The target is a 4'-phosphopantetheinyl transferase superfamily protein from Campylobacter sp. RM12175.

Target sequence: MGVDLELIKNRNFDIHMEYCFSNHQIFRVENSDNKLIEFYKIWTLKEAQIKLLNLGFYAIEKVGDEDLMNYSDIIESGDMKFIYTAVTF

Starting nanobody, numbered sequentially: QVQLQESGGGLVQAGGSLRLSCAASGTTISDIPMGWYRQAPGKQREWVAGIFPDDMTTYADFVKGRFTISRDNAKNTVFLQMNSLKPEDTAVYYCNRLIRVRDPTPDPWGKGTQVTVSS

The predicted pose of the binder on its target:
Amino acid sequence: MGVDLELIKNRNFDIHMEYCFSNHQIFRVENSDNKLIEFYKIWTLKEAQIKLLNLGFYAIEKVGDEDLMNYSDIIESGDMKFIYTAVTF
Amino acid sequence: QVQLQESGGGLVQAGGSLRLSCAASGTTISDIPMGWYRQAPGKQREWVAGIFPDDMTTYADFVKGRFTISRDNAKNTVFLQMNSLKPEDTAVYYCNRLIRVRDPTPDPWGKGTQVTVSS
Repeated sequence: MGVDLELIKNRNFDIHMEYCFSNHQIFRVENSDNKLIEFYKIWTLKEAQIKLLNLGFYAIEKVGDEDLMNYSDIIESGDMKFIYTAVTF
Repeated sequence: QVQLQESGGGLVQAGGSLRLSCAASGTTISDIPMGWYRQAPGKQREWVAGIFPDDMTTYADFVKGRFTISRDNAKNTVFLQMNSLKPEDTAVYYCNRLIRVRDPTPDPWGKGTQVTVSS
């Protein structure tokens, strides 16, 4: 099982999308009602898939689609919000 | 010309710590994603960690929370704090920009810095 946990921070993620996202993944973020959450959902899915598949960063733009079984949830602790994503075969 | 100079390696016992440095010239590391790589004898160079201009970080699975990538933009330097070192971490460590399939061309590699972890 591949997992990733990230603290959700308000940030300018245009550079991450330029470097790491495919065009259709960028489109998903831009058309989402909550762009920040959609960004982190795709990002944590990429990280979890890289770990599950034992890939390196070089493959970052080739992962992040929902081709594998996946689950995401938002976890609150005090004033902080985290996103947890898990991927399995 | 981009020049990358790695330092901070050495011989350390298992469970020990080292802090690697990568001084860059000819490029501004605050503007580009940077990474650490390592190469053990007889193996291919492999990615270890990456850091983005906004300090978002990413790590290879084998790191398992033991290493931390960071940078000092004023010194144009990237760091790798290595804790809980294991013999399998023995390798020459290199820094470079993060390399992707879409943009696979690295800057000229430095000499690297040798990390040797004894049991």

All structures and binding effects described here are computed predictions, not measurements.

Trial 1 makes the binder mutations Met56Val and Thr57His in CDR2. Met56 rests against target His16, Phe39 and Trp43, while Thr57 has no steady contact. In terms of predicted binding, the pair is a large step backward from the parent sequence, which stays. No reliable pose emerges. Short, branched valine may fail to reach the aromatic pocket that methionine fills, though His57 could also be responsible.

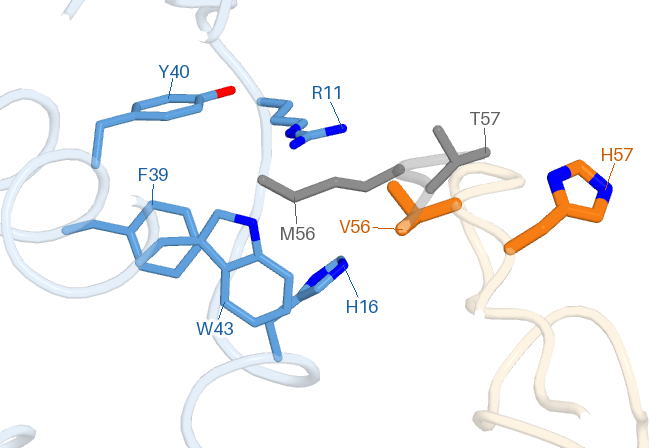
Met56Val and Thr57His near target His16, Phe39 and Trp43, with old side chains gray, new ones orange and target residues blue. Dashes in these pictures mark polar contacts in a single prediction; the text counts only contacts that most of the models share.

Trial 2 combines Asp31Ser in CDR1 with Thr58Glu in CDR2. Asp31 has no lasting contact; Thr58 hydrogen-bonds to target Glu47 and lies against Phe57. Predicted affinity is flagged down, and both mutations are dropped. The model finds no dependable placement. A carboxylate facing target Glu47 would plausibly swap a hydrogen bond for repulsion.

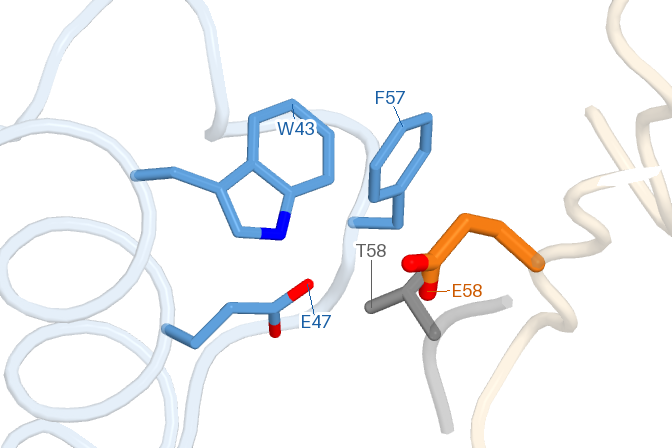
Thr58Glu beside target Trp43, Glu47 and Phe57.

Trial 3 tests Asp55Gly alone, at a CDR2 position with no steady target contact. Under this mutation the interface is expected to weaken, so the parent sequence stays. The pose becomes uncertain, and contacts do not explain why. Glycine may loosen the turn between the binder's interface residues Asp54 and Met56.

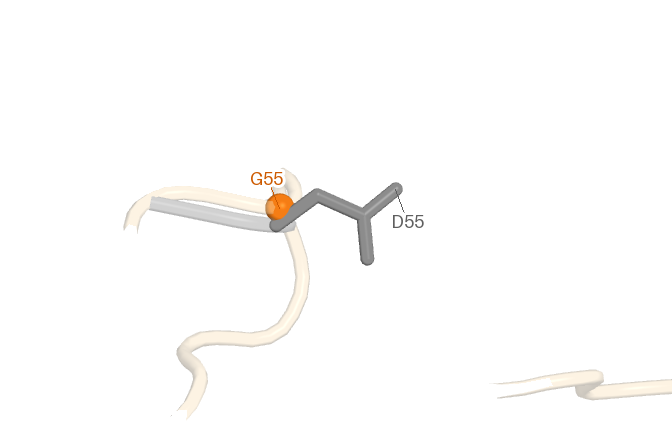
Asp55Gly, with no target residue close enough to draw.

Trial 4 pairs Thr57Ser in CDR2 with Ile99Leu in CDR3. Thr57 has no steady contact, and Ile99 only grazes target Phe57 and Tyr58. For modelled binding, this is an improvement, and the variant becomes the parent sequence. Neither new residue adds a contact itself. Elsewhere, binder Phe52 gains packing on target Tyr19, Met56 on Arg11, and Arg100 on Glu61, while binder Arg102 loses a hydrogen bond to the target Phe21 backbone. Either mutation may help the loops settle.

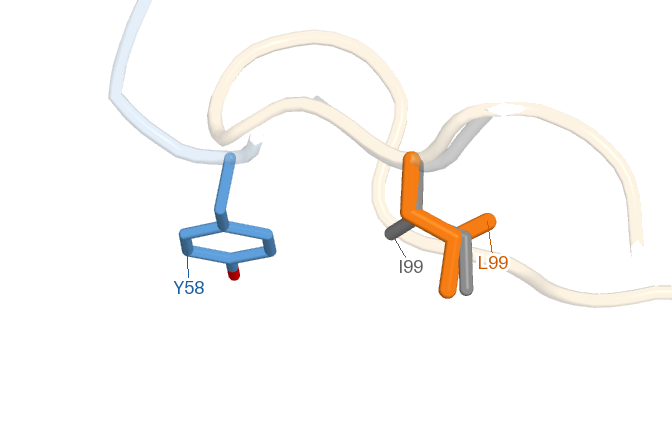
Ile99Leu next to target Tyr58.

Trial 5 introduces Pro33Tyr in CDR1 and Pro104Arg in CDR3. In the parent sequence, Pro33 sits against target Tyr19 and Pro104 against Tyr58. The computed affinity flag points sharply down, and the pair is discarded. No trustworthy pose results. Tyrosine may be too bulky for the space beside target Tyr19, but the arginine's share is unknown.

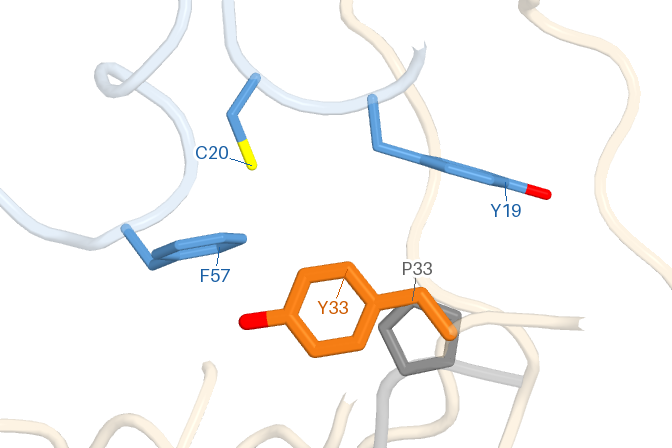
Pro33Tyr among target Tyr19, Cys20 and Phe57.

Trial 6 makes the single mutation Leu99Pro, where leucine lightly brushes target Phe57 and Tyr58. With it, the interface is predicted to become much weaker, and Leu99 stays. The binder has no well-defined placement. Proline removes a backbone NH and restricts the chain, probably distorting the CDR3 stretch that hydrogen-bonds to the target.

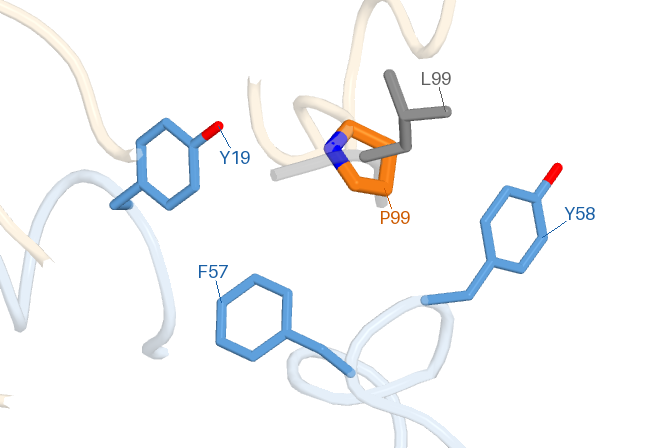
Leu99Pro laid onto the earlier design's pose, near target Tyr19, Phe57 and Tyr58.

Trial 7 tests Pro104Glu, replacing the CDR3 proline that leans on target Tyr58. In predicted binding, it is an improvement over the parent sequence and is carried forward. Glu104 makes no steady contact, binder Val101 loses its packing on target Lys62, and binder Arg102 loses a backbone hydrogen bond to target Glu61. These contacts do not account for the gain; loop flexibility or charge might.

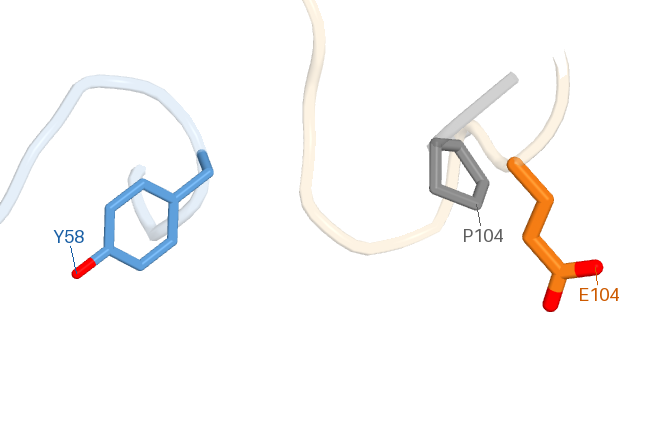
Pro104Glu near target Tyr58.

Trial 8 makes Leu98Trp and Val101Ala in CDR3. Leu98 has a backbone hydrogen bond to target Tyr19 and touches Phe57; Val101 lies against target Tyr58 and pairs with its backbone. Modelled affinity is flagged far down, and neither mutation is kept. Trp98 reaches target Tyr19, Cys20 and Phe57, while Ala101 merely grazes Glu61. Both backbone bonds vanish, as does the bond from binder Arg100 to target Tyr19. Despite new contacts with target Ile15 and Glu18, the larger ring or the shortened side chain seems to unseat CDR3.

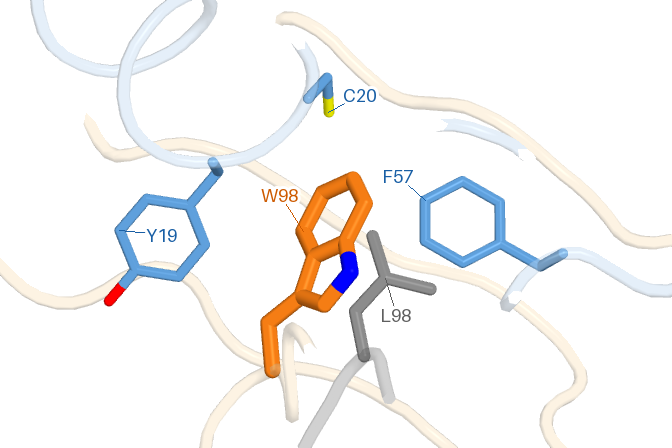
Leu98Trp against target Tyr19, Cys20 and Phe57.

Trial 9 combines Met56Trp and Thr58Arg. Met56 contacts target Arg11, His16, Phe39 and Trp43, and Thr58 engages Glu47 and Phe57. Under these mutations the interface is expected to be weaker, so the parent sequence stands. Trp56 adds target Tyr40, and Arg58 forms salt bridges with target Glu6 and Glu47. However, target Phe57 loses its contacts with binder positions 52 and 58, and target Gly56 parts from binder Trp47. The added bulk may push the binder off this loop.

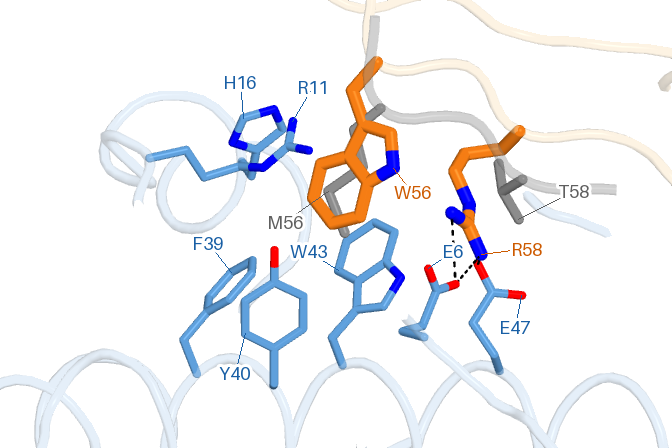
Met56Trp and Thr58Arg with target Glu6, His16, Phe39, Tyr40, Trp43 and Glu47.

Trial 10 introduces Asp31Asn and Val101Glu. Asp31 now just brushes target Ile15, and Val101 has its packing and backbone bond with target Tyr58. As far as computed binding goes, the pair improves on the parent sequence and replaces it. Asn31 has no steady contact. Glu101 preserves both Tyr58 interactions, lies along target Lys62 and forms a salt bridge with it. That charge pairing is the likelier cause, although it is not tested alone.

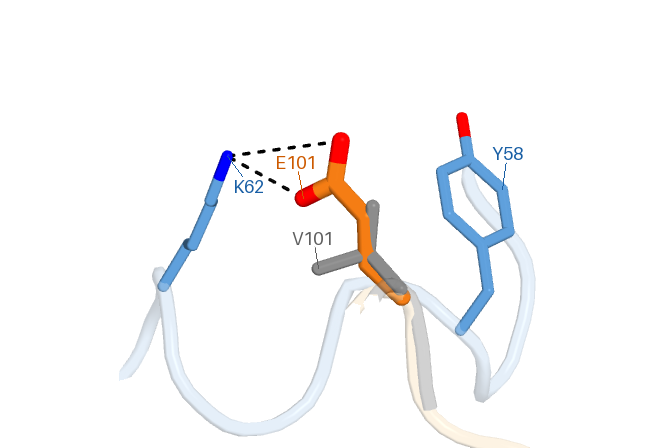
Val101Glu beside target Tyr58 and Lys62.

Trial 11 makes Asp54Lys and Tyr59Phe in CDR2. Asp54 forms a salt bridge with target Arg11 and a hydrogen bond to His16; Tyr59 has no persistent contact. The predicted affinity flag drops steeply, and both mutations are set aside. No credible pose is found. Lysine would put positive charge beside target Arg11, a more likely problem than the loss of the tyrosine hydroxyl.

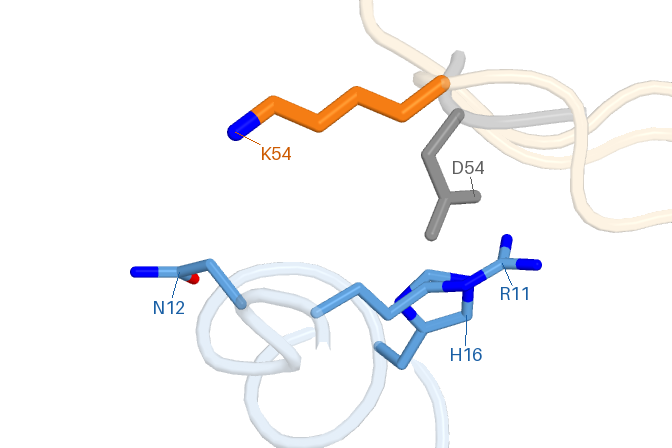
Asp54Lys near target Arg11, Asn12 and His16.

Trial 12 pairs Tyr59Pro with Glu101Met. Tyr59 makes no steady contact, whereas Glu101 holds target Tyr58 and Lys62. With this pair, the modelled interface becomes weaker, and the parent sequence is retained. Met101 keeps the packing and backbone bond but cannot form the salt bridge, which suggests that the charge matters. Pro59 may also disturb CDR2, since binder Met56 loses touch with target Phe39.

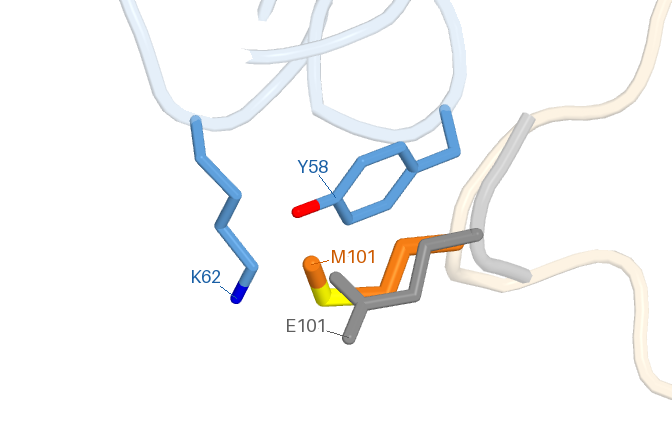
Glu101Met beside target Tyr58 and Lys62.

Trial 13 tests Phe52Ser in CDR2 and Arg102Tyr in CDR3. Phe52 nestles among target His16, Tyr19, Cys20, Trp43 and Phe57, and Arg102 forms a salt bridge with target Glu61. In terms of expected binding, this is a major step backward, and it is not adopted. The pose is unresolved. Serine would leave the aromatic pocket largely empty and tyrosine lacks arginine's charge, so either could explain the loss.

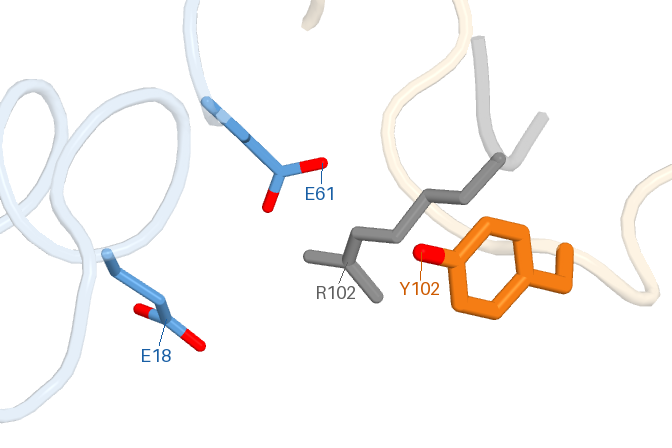
Arg102Tyr laid onto the earlier design's pose, near target Glu18 and Glu61.

Trial 14 makes Tyr59Gln and Arg100Pro. Tyr59 has no steady partner; Arg100 touches target Tyr19, hydrogen-bonds to its backbone and pairs with Glu61. Computed affinity is flagged well down, leaving the parent sequence in place. Gln59 also makes no steady contact. Pro100 rests on target Tyr19 and Phe57 but provides neither the hydrogen bond nor the salt bridge, probably the main cost.

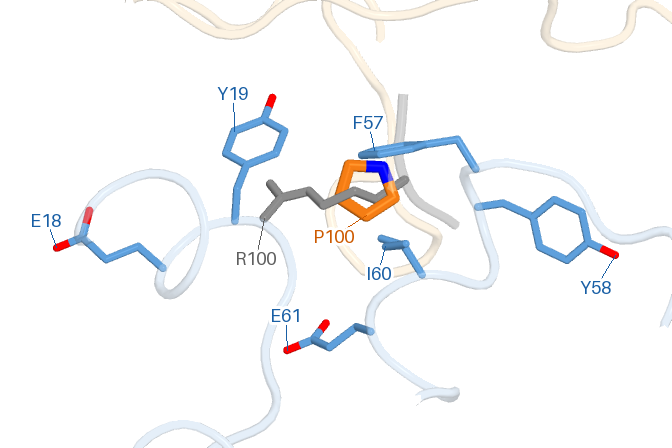
Arg100Pro among target Tyr19, Phe57, Tyr58 and Glu61.

Trial 15 combines Phe52Leu and Glu101Arg. Phe52 fills the pocket around target Trp43, and Glu101 engages target Tyr58 and Lys62. Under these mutations the interface is predicted to weaken greatly, and neither is kept. Leu52 still touches target His16, Cys20 and Trp43 but misses Tyr19 and Phe57. Arg101 only skims target Tyr58, perhaps repelled by Lys62. Binder Arg102 shifts toward target Tyr58, and both it and Arg100 lose their packing on target Glu61. Both mutations plausibly contribute.

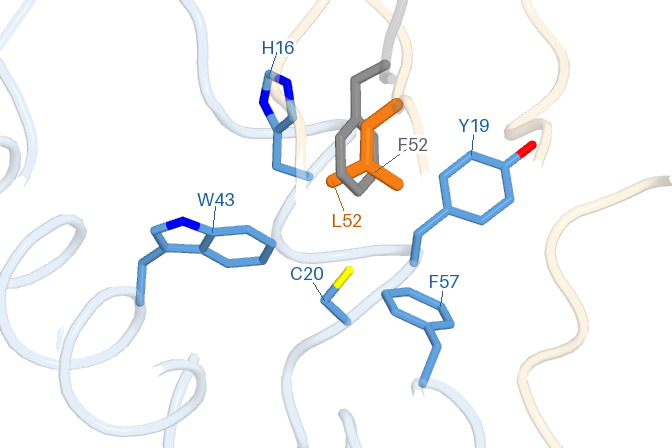
Phe52Leu within target His16, Tyr19, Cys20, Trp43 and Phe57.

Trial 16 introduces Thr58Arg and Leu99Trp. Thr58 contacts target Glu47 and Phe57, while Leu99 grazes Phe57 and Tyr58. For predicted binding, the pair is a large setback, and the parent sequence stays. No reliable pose is obtained. Arg58 also features in the loss of trial 9, suggesting that the site prefers a small residue, and Trp99 may crowd CDR3.

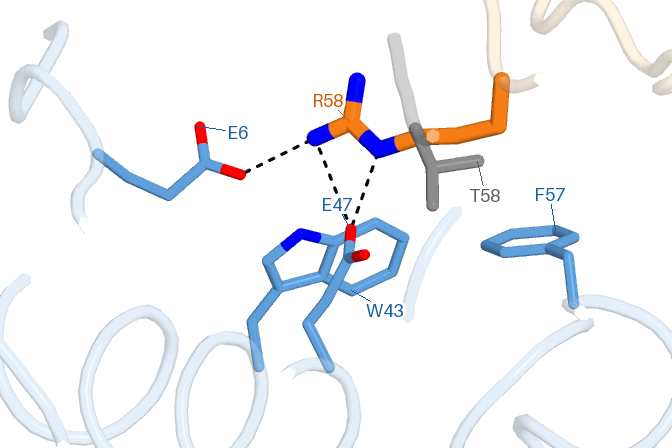
Thr58Arg near target Glu6, Trp43, Glu47 and Phe57.

The best design is that of trial 10, carrying Asp31Asn, Thr57Ser, Ile99Leu, Val101Glu and Pro104Glu. It is predicted to bind far better than the starting nanobody, with a confidently modelled interface.

Final sequence: QVQLQESGGGLVQAGGSLRLSCAASGTTISNIPMGWYRQAPGKQREWVAGIFPDDMSTYADFVKGRFTISRDNAKNTVFLQMNSLKPEDTAVYYCNRLLRERDETPDPWGKGTQVTVSS

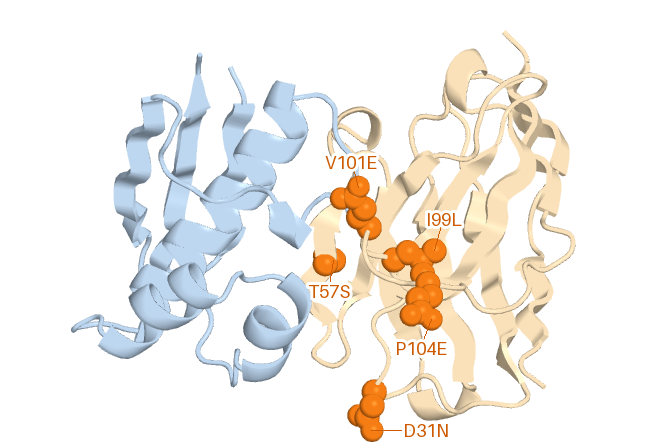
The final complex, with the target pale blue, the binder pale orange and side chains that differ from the start as orange spheres.

Against this target, the predictions favor a closely fitted hydrophobic center. Binder Phe52 supplies an aromatic ring among target His16, Tyr19, Cys20, Trp43 and Phe57, with flexible Met56 reaching Phe39. Compact Pro33 and Pro53 cover target Tyr19 and Ile15, while binder Trp47, Leu98 and the small, polar Thr58 surround target Phe57.

Around that center, they favor complementary charges: binder Asp54 facing target Arg11, Glu101 facing Lys62, and Arg100 and Arg102 facing Glu61. CDR3 should keep its hydrogen bonds to target Tyr19 and Tyr58. Leu99 and Glu104 suit that loop despite little direct contact.

The predictions argue against proline at binder positions 99 or 100, glycine at 55, positive charge at 54 or 101, a smaller residue at 52, and extra bulk at 33, 56, 58 or 98. Most of these warnings come from paired mutations, so only Leu99Pro and Asp55Gly are isolated as costs.